Substitutions in a minibinder against a Rieske protein

The target is a Rieske (2Fe-2S) domain-containing protein from Nitrososphaerota.

Target sequence: MRVRVCGAGDVPPGTMAGFRAGGRDLLVLNEGGRYHVVDDTCTHSGASLAAGALDGCTVRCGWHGAEFDCTTGRLSRFPARIPDLGSYPASEDAGGVFADLPDL

Starting binder sequence: MSRYLRMLAEILRLELEIIAILKATGNEEAYRVYVSLYKKYQALARRVAELERRGLQGTEEYRKIKKQVRISLRSARAARAQFRAEAAALAQ

Modelled complex:
Amino acid sequence: MRVRVCGAGDVPPGTMAGFRAGGRDLLVLNEGGRYHVVDDTCTHSGASLAAGALDGCTVRCGWHGAEFDCTTGRLSRFPARIPDLGSYPASEDAGGVFADLPDL
Amino acid sequence: MSRYLRMLAEILRLELEIIAILKATGNEEAYRVYVSLYKKYQALARRVAELERRGLQGTEEYRKIKKQVRISLRSARAARAQFRAEAAALAQ
Repeated sequence: MRVRVCGAGDVPPGTMAGFRAGGRDLLVLNEGGRYHVVDDTCTHSGASLAAGALDGCTVRCGWHGAEFDCTTGRLSRFPARIPDLGSYPASEDAGGVFADLPDL
Repeated sequence: MSRYLRMLAEILRLELEIIAILKATGNEEAYRVYVSLYKKYQALARRVAELERRGLQGTEEYRKIKKQVRISLRSARAARAQFRAEAAALAQ
């Protein structure tokens, strides 16, 4: 299902922010004008990734430093194997930023 | 002791086992990460105890902590299994 996650100006380029949409905690990232949407919940600690750091397309969890790729949600750096983030096709229009979420 | 405080106690026990394994195998980077994590879980346990004492289990903060505790317990169990297997491989 396609859900509105945030307003068009809510996430400036080079930043990320957390939003609740479609019953999920989602992280919206603006990489040089391109939006990406992944899970906001760190798969190791359960902490909000929005409270962490963004360096280019690398999202770093503020709890323990696990790093994830913003386009795929794949874990890119951590000493233990942990699940990747969910990653969702993102789009934008005049009405805001949208994500294609799985049904349920 | 509440369910979530019991789960945090288990996380802390698992994290100490992990720290011991990482020290024994010389995995210095992971050791530093897990020592830092142990301190954060201690603080989280104190926060959970405070929220429960004040009757604040219905708050958004508590909801997020419950999710965090469930995920962290699963992660601690998986990490212990991984580091035990890696330690066993080094001993061969």

Every structure and outcome here is computed, and none comes from a measurement.

The first mutant carries p.Tyr41Gly in helix 2 of the binder, and predicted binding is essentially unchanged. Tyr41 rests against target Trp63, whereas glycine makes no lasting contact. Binder Lys40 and Leu44 also lose contacts with that tryptophan, but Val33 and Ser36 reach target His64, which may compensate. The starting design remains the baseline.

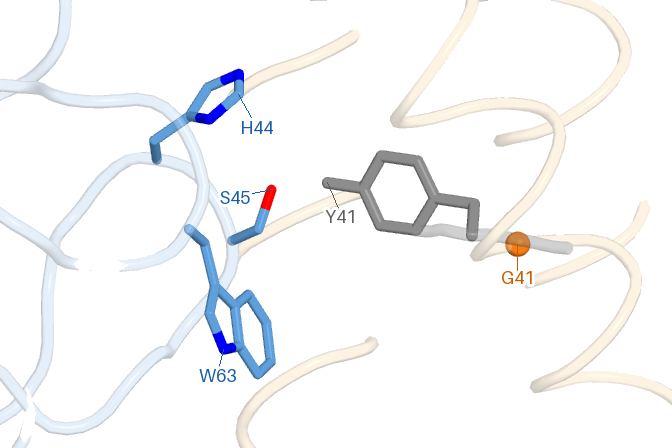
The p.Tyr41Gly site, with the old side chain in gray, the new residue in orange and target His44, Ser45 and Trp63 in blue. Throughout, dashed lines are the polar contacts of just the one model drawn; only those that persist from model to model count as bonds in the text.

With p.Tyr34Ala, also in helix 2, predicted binding is reduced. The tyrosine only grazes target His44, Phe78, Pro79 and Ala80. Alanine gives up those contacts, and binder Gln82 loses its hydrogen bond to the backbone of target Pro79. Even a lightly engaged ring may therefore help seat the binder, and Tyr34 stays.

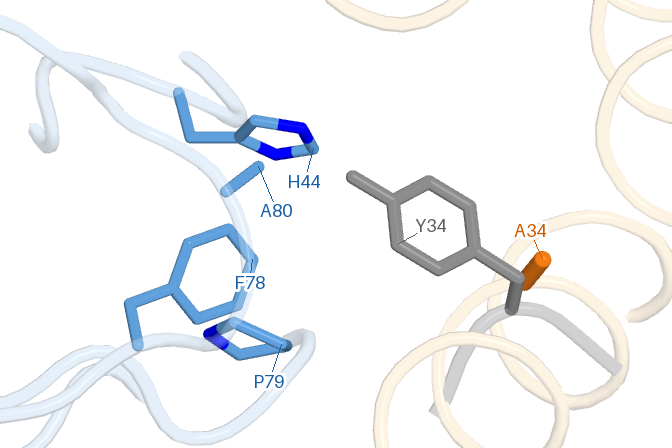
The p.Tyr34Ala substitution beside target His44, Phe78, Pro79 and Ala80.

The p.Tyr41Phe mutant comes out behind in the prediction. Phenylalanine lacks only the hydroxyl group and lies against target Trp63 as tyrosine does. The contacts do not explain why this small change costs something when removing the whole ring does not. The baseline keeps tyrosine.

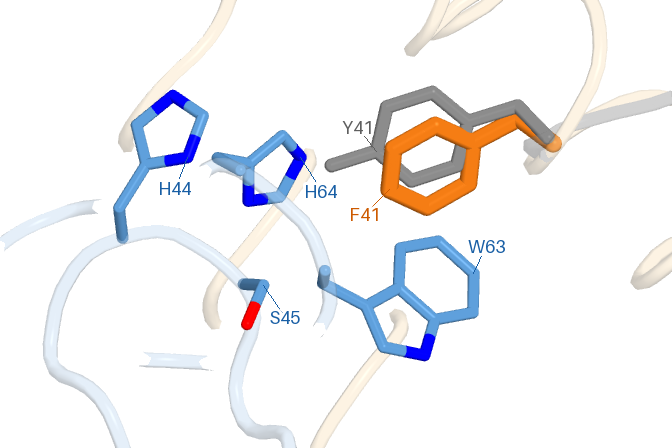
The p.Tyr41Phe substitution with target His44, Ser45, Trp63 and His64.

In helix 3, p.Ala79Asp improves predicted binding. Alanine merely brushes target Ala80, while aspartate forms a hydrogen bond with target His44, and binder Leu37 gains contact with target Trp63. A carboxylate is a good acceptor for a histidine ring NH, so the new polar pairing probably accounts for the gain. This mutant becomes the baseline.

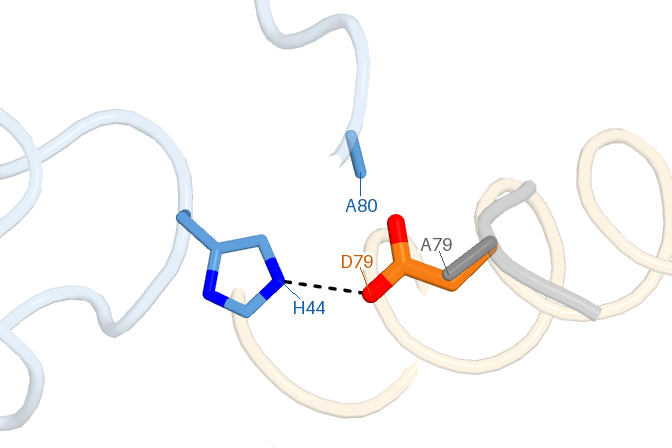
Target His44 and Ala80 around p.Ala79Asp.

Introducing p.Leu44Glu in helix 2 leaves predicted binding about the same. Both side chains lean on target Trp63, glutamate presumably through its methylene groups, which suggests that this contact does not require a fully hydrophobic residue. The substitution is not carried forward.

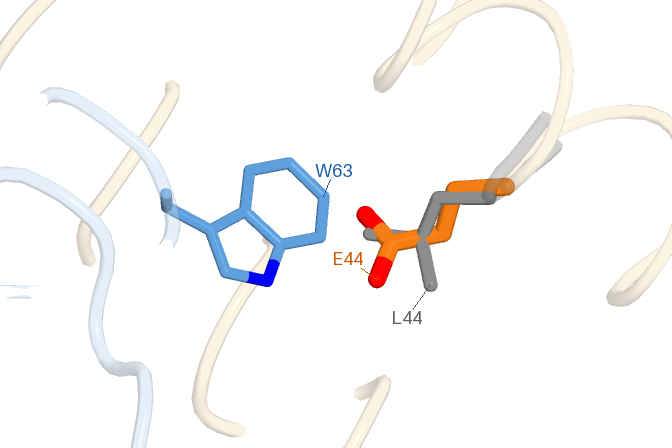
The p.Leu44Glu substitution next to target Trp63.

The next mutant combines p.Glu15Tyr in helix 1 with p.Lys39Gly in helix 2 and comes out ahead in the prediction. Glu15 has no stable target contact, whereas tyrosine just reaches target His44 and His64. Position 39 has no steady partner before or after. Elsewhere, binder Tyr41 gains a hydrogen bond to target Trp63, and binder Gln82 slips off target Ala80. The new ring may help cover the histidines, but neither substitution can be credited alone. Both enter the baseline.

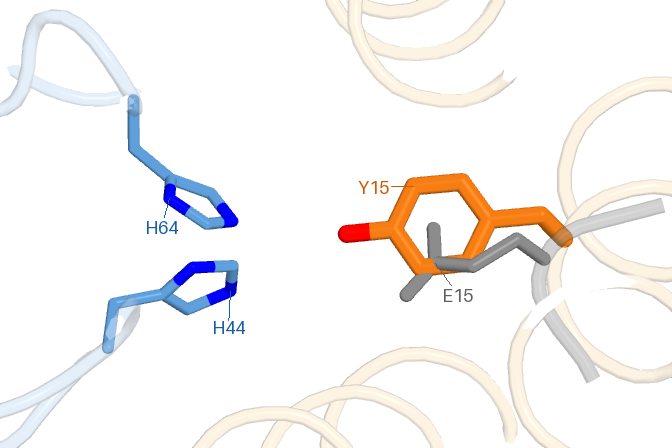
The p.Glu15Tyr substitution with target His44 and His64.

Pairing p.Tyr41Gly with p.Lys67Arg in helix 3 reduces predicted binding. By now binder Tyr41 both touches and hydrogen-bonds to target Trp63 and His64, while glycine only skims the tryptophan. Arg67 retains the lysine's salt bridge to target Asp25, but loses hold of target Thr41 and brings its positive charge near target Arg20. Lost aromatic packing, charge repulsion or both could be responsible, and neither substitution is kept.

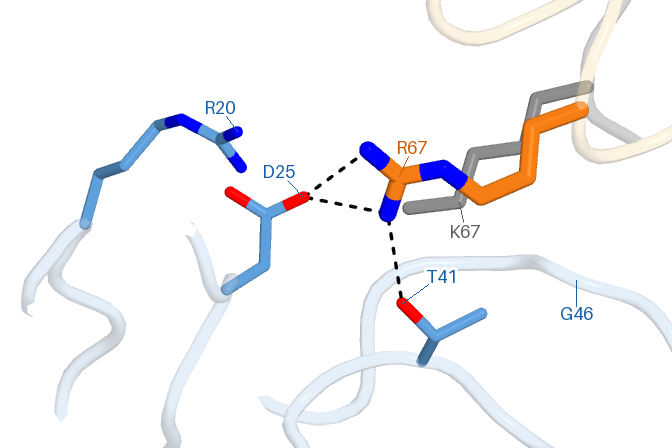
The p.Lys67Arg substitution among target Arg20, Asp25, Thr41 and Gly46.

With p.Leu37Gly in helix 2, predicted binding is greatly improved. Leucine presses against target Trp63 and His64, whereas glycine hardly reaches His64. Binder Val33 now meets target His64, and binder Tyr34 forms a hydrogen bond with target His44. In exchange they leave target Pro79 and Phe78, respectively, and binder Tyr41 loses its hydrogen bond to target Trp63. One plausible reading is that removing bulk lets the helix settle more favorably against the histidine-bearing loops, so a side chain in contact can still be in the way. Gly37 joins the baseline.

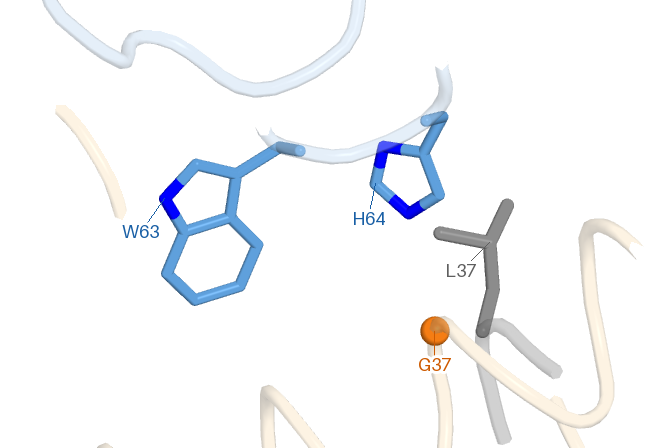
Target Trp63 and His64 beside p.Leu37Gly.

One helical turn away, p.Val33Ile makes little difference to predicted binding. Valine contacts target His64 and Phe78, while the slightly larger isoleucine contacts target His64 and Pro79. This looks like an even trade between nonpolar surfaces, and the baseline retains valine.

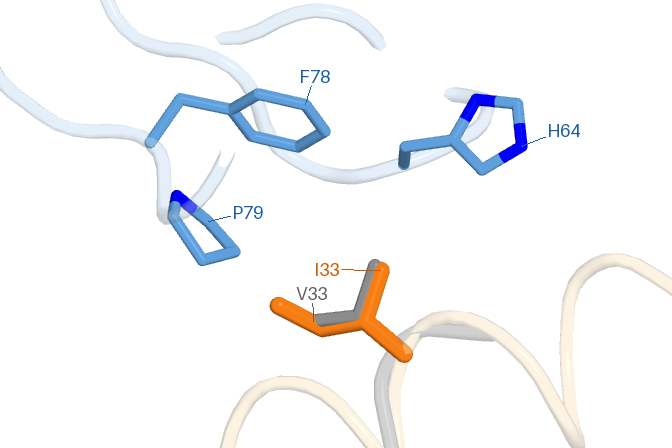
The p.Val33Ile substitution with target His64, Phe78 and Pro79.

The charge reversal p.Glu29Lys in helix 2 comes out about level in the prediction. The glutamate's salt bridge to target Arg77 disappears and lysine finds no regular partner, while binder Ile71 picks up contact with target Ser45. The bridge may contribute little, as is common when water competes for charged groups. Glu29 stays.

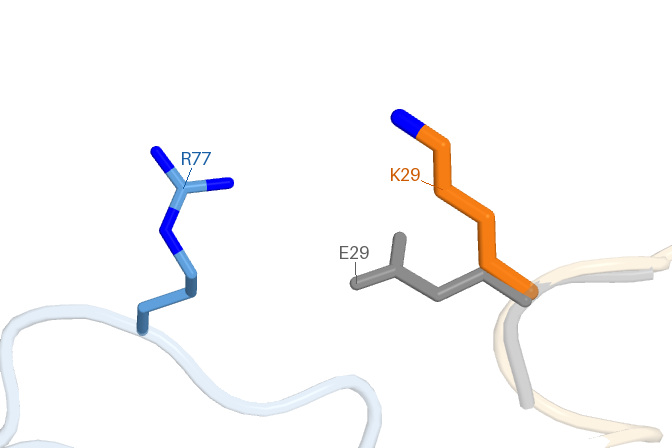
The p.Glu29Lys substitution near target Arg77.

A mutant with both p.Lys67Arg and p.Asp79Tyr in helix 3 falls far behind in the prediction. Arginine preserves the bonds to target Asp25 and Thr41 but sits near the like charge of target Arg20. Tyrosine gives up the aspartate's hydrogen bond to target His44, instead lying against target His44, Ala80 and Ile82 and bonding to the backbone of target Arg81. Binder Gln82 loses contacts with target Pro79 and Ala80, and the salt bridge from binder Glu29 breaks. The bulky ring may disrupt a favorable polar arrangement, though its effect cannot be separated from that of arginine. Both are discarded.

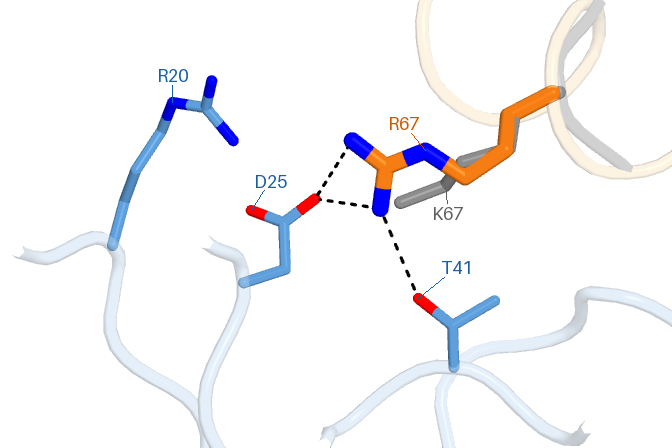
Target Arg20, Asp25 and Thr41 around p.Lys67Arg.

Combining p.Glu29Asp in helix 2 with p.Gln82Ile in helix 3 reduces predicted binding. The shorter acid no longer bridges to target Arg77. Isoleucine lacks the amide with which glutamine bonds to the backbone of target Pro79 and Arg81, and it also loses contact with target Ala80. Since the bridge is dispensable in p.Glu29Lys, suspicion falls on the loss of glutamine, although that change is not tested alone. The baseline stands.

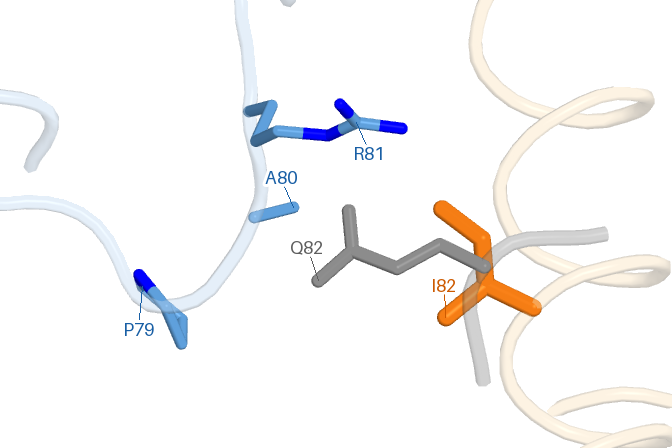
The p.Gln82Ile substitution alongside target Pro79, Ala80 and Arg81.

Together, p.Leu44Gly in helix 2 and p.Phe83Tyr in helix 3 leave predicted binding roughly unchanged. Glycine drops the leucine's contact with target Trp63, and tyrosine only brushes target Pro79 and Ala80 where phenylalanine rests on Ala80. Binder Tyr34 also loses its hydrogen bond to target His44, while binder Ile71 gains contact with target Ser45. The losses appear minor or offset, and neither substitution is adopted.

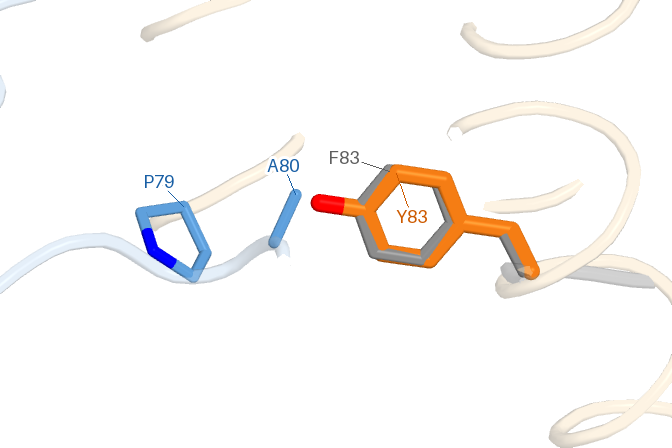
The p.Phe83Tyr substitution with target Pro79 and Ala80.

Toward the end of helix 3, p.Glu86Asp roughly ties with the baseline in the prediction. Glutamate has only a glancing contact with target Arg81, and aspartate has no steady one. Binder Gln82 loses its hydrogen bond to the backbone of target Pro79 without evident cost, so that bond alone is unlikely to explain the p.Tyr34Ala result. Glu86 is retained.

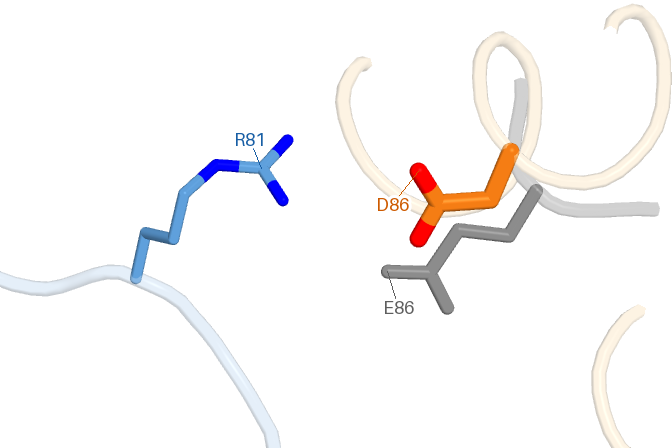
Target Arg81 beside p.Glu86Asp.

In helix 1, p.Tyr15Gln has no clear effect on predicted binding. In the current baseline, Tyr15 hydrogen-bonds to target His64, which glutamine scarcely reaches. Binder Tyr34 settles against target His44 and binder Gln68 bonds to the backbone of target Ser45, perhaps making up the difference. Tyrosine remains in place.

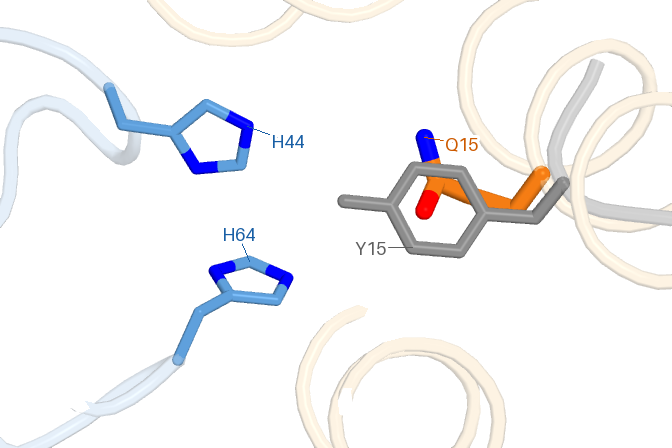
The p.Tyr15Gln substitution near target His44 and His64.

For p.Tyr15Ser together with p.Arg63Asp in helix 3, predicted binding is about the same. Serine loses the hydrogen bond to target His64. Binder Arg63 forms a salt bridge with target Asp25 but also lies near target Arg20, and aspartate engages neither. Removing an attraction along with a repulsion may have little net effect. The pair is not carried forward.

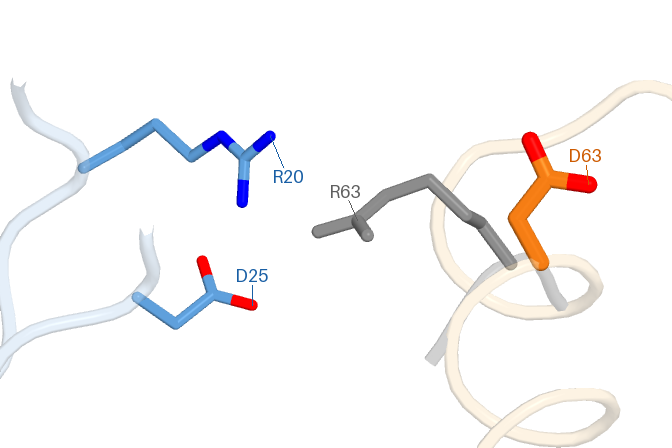
The p.Arg63Asp substitution with target Arg20 and Asp25.

The mutant carrying p.Tyr15Asp and p.Phe83Met comes out behind in the prediction. Aspartate loses the tyrosine's hydrogen bond to target His64, and methionine does not reproduce the ring's contact with target Ala80. Binder Lys40 and Gln82 also lose hydrogen bonds to the backbone of target Trp63 and Arg81, respectively. Because glutamine and serine are tolerated at binder position 15, and tyrosine at 83, the cost could reflect the new negative charge, the missing ring at 83, or both. Neither substitution is kept.

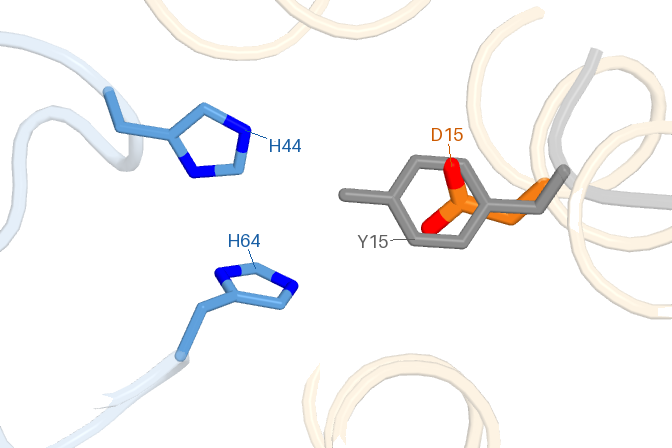
Target His44 and His64 beside p.Tyr15Asp.

The best design overall carries p.Glu15Tyr, p.Leu37Gly, p.Lys39Gly and p.Ala79Asp, and its predicted binding is greatly improved over the start, with a confidently modelled interface.

Its sequence is: MSRYLRMLAEILRLYLEIIAILKATGNEEAYRVYVSGYGKYQALARRVAELERRGLQGTEEYRKIKKQVRISLRSARADRAQFRAEAAALAQ

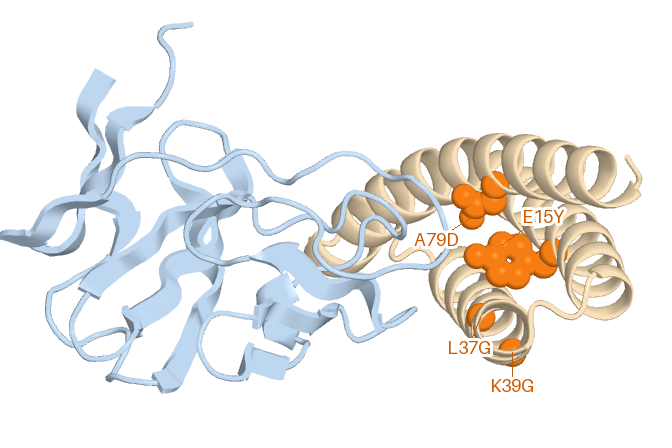
The whole final complex, with the target in pale blue, the binder in pale orange and side chains that differ from the start as orange spheres.

Against this target, the predictions favor a binder that fits closely around the loops bearing target His44, Trp63 and His64. The clearest preferences are glycine in place of leucine at binder position 37 and aspartate at 79, where it bonds to target His44. Tyrosine is favored over alanine at binder position 34 and over phenylalanine at 41, although glycine at 41 is tolerated in the starting design. Binder Lys40, Ser72 and Ser75 add hydrogen bonds to the backbone of these loops, but their importance is untested.

Paired substitutions give more tentative guidance. They favor lysine at binder position 67 facing target Asp25 and Thr41, glutamine at 82 to bond with the target backbone, and an aromatic ring at 83 beside target Ala80. There is more freedom at binder positions 29, 33, 44, 63 and 86, and position 15 accepts several uncharged polar residues. The changes to avoid, each seen only in pairs with reduced predicted binding, are a bulky ring at binder position 79, arginine at 67 near target Arg20, isoleucine at 82, and aspartate at 15 together with methionine at 83.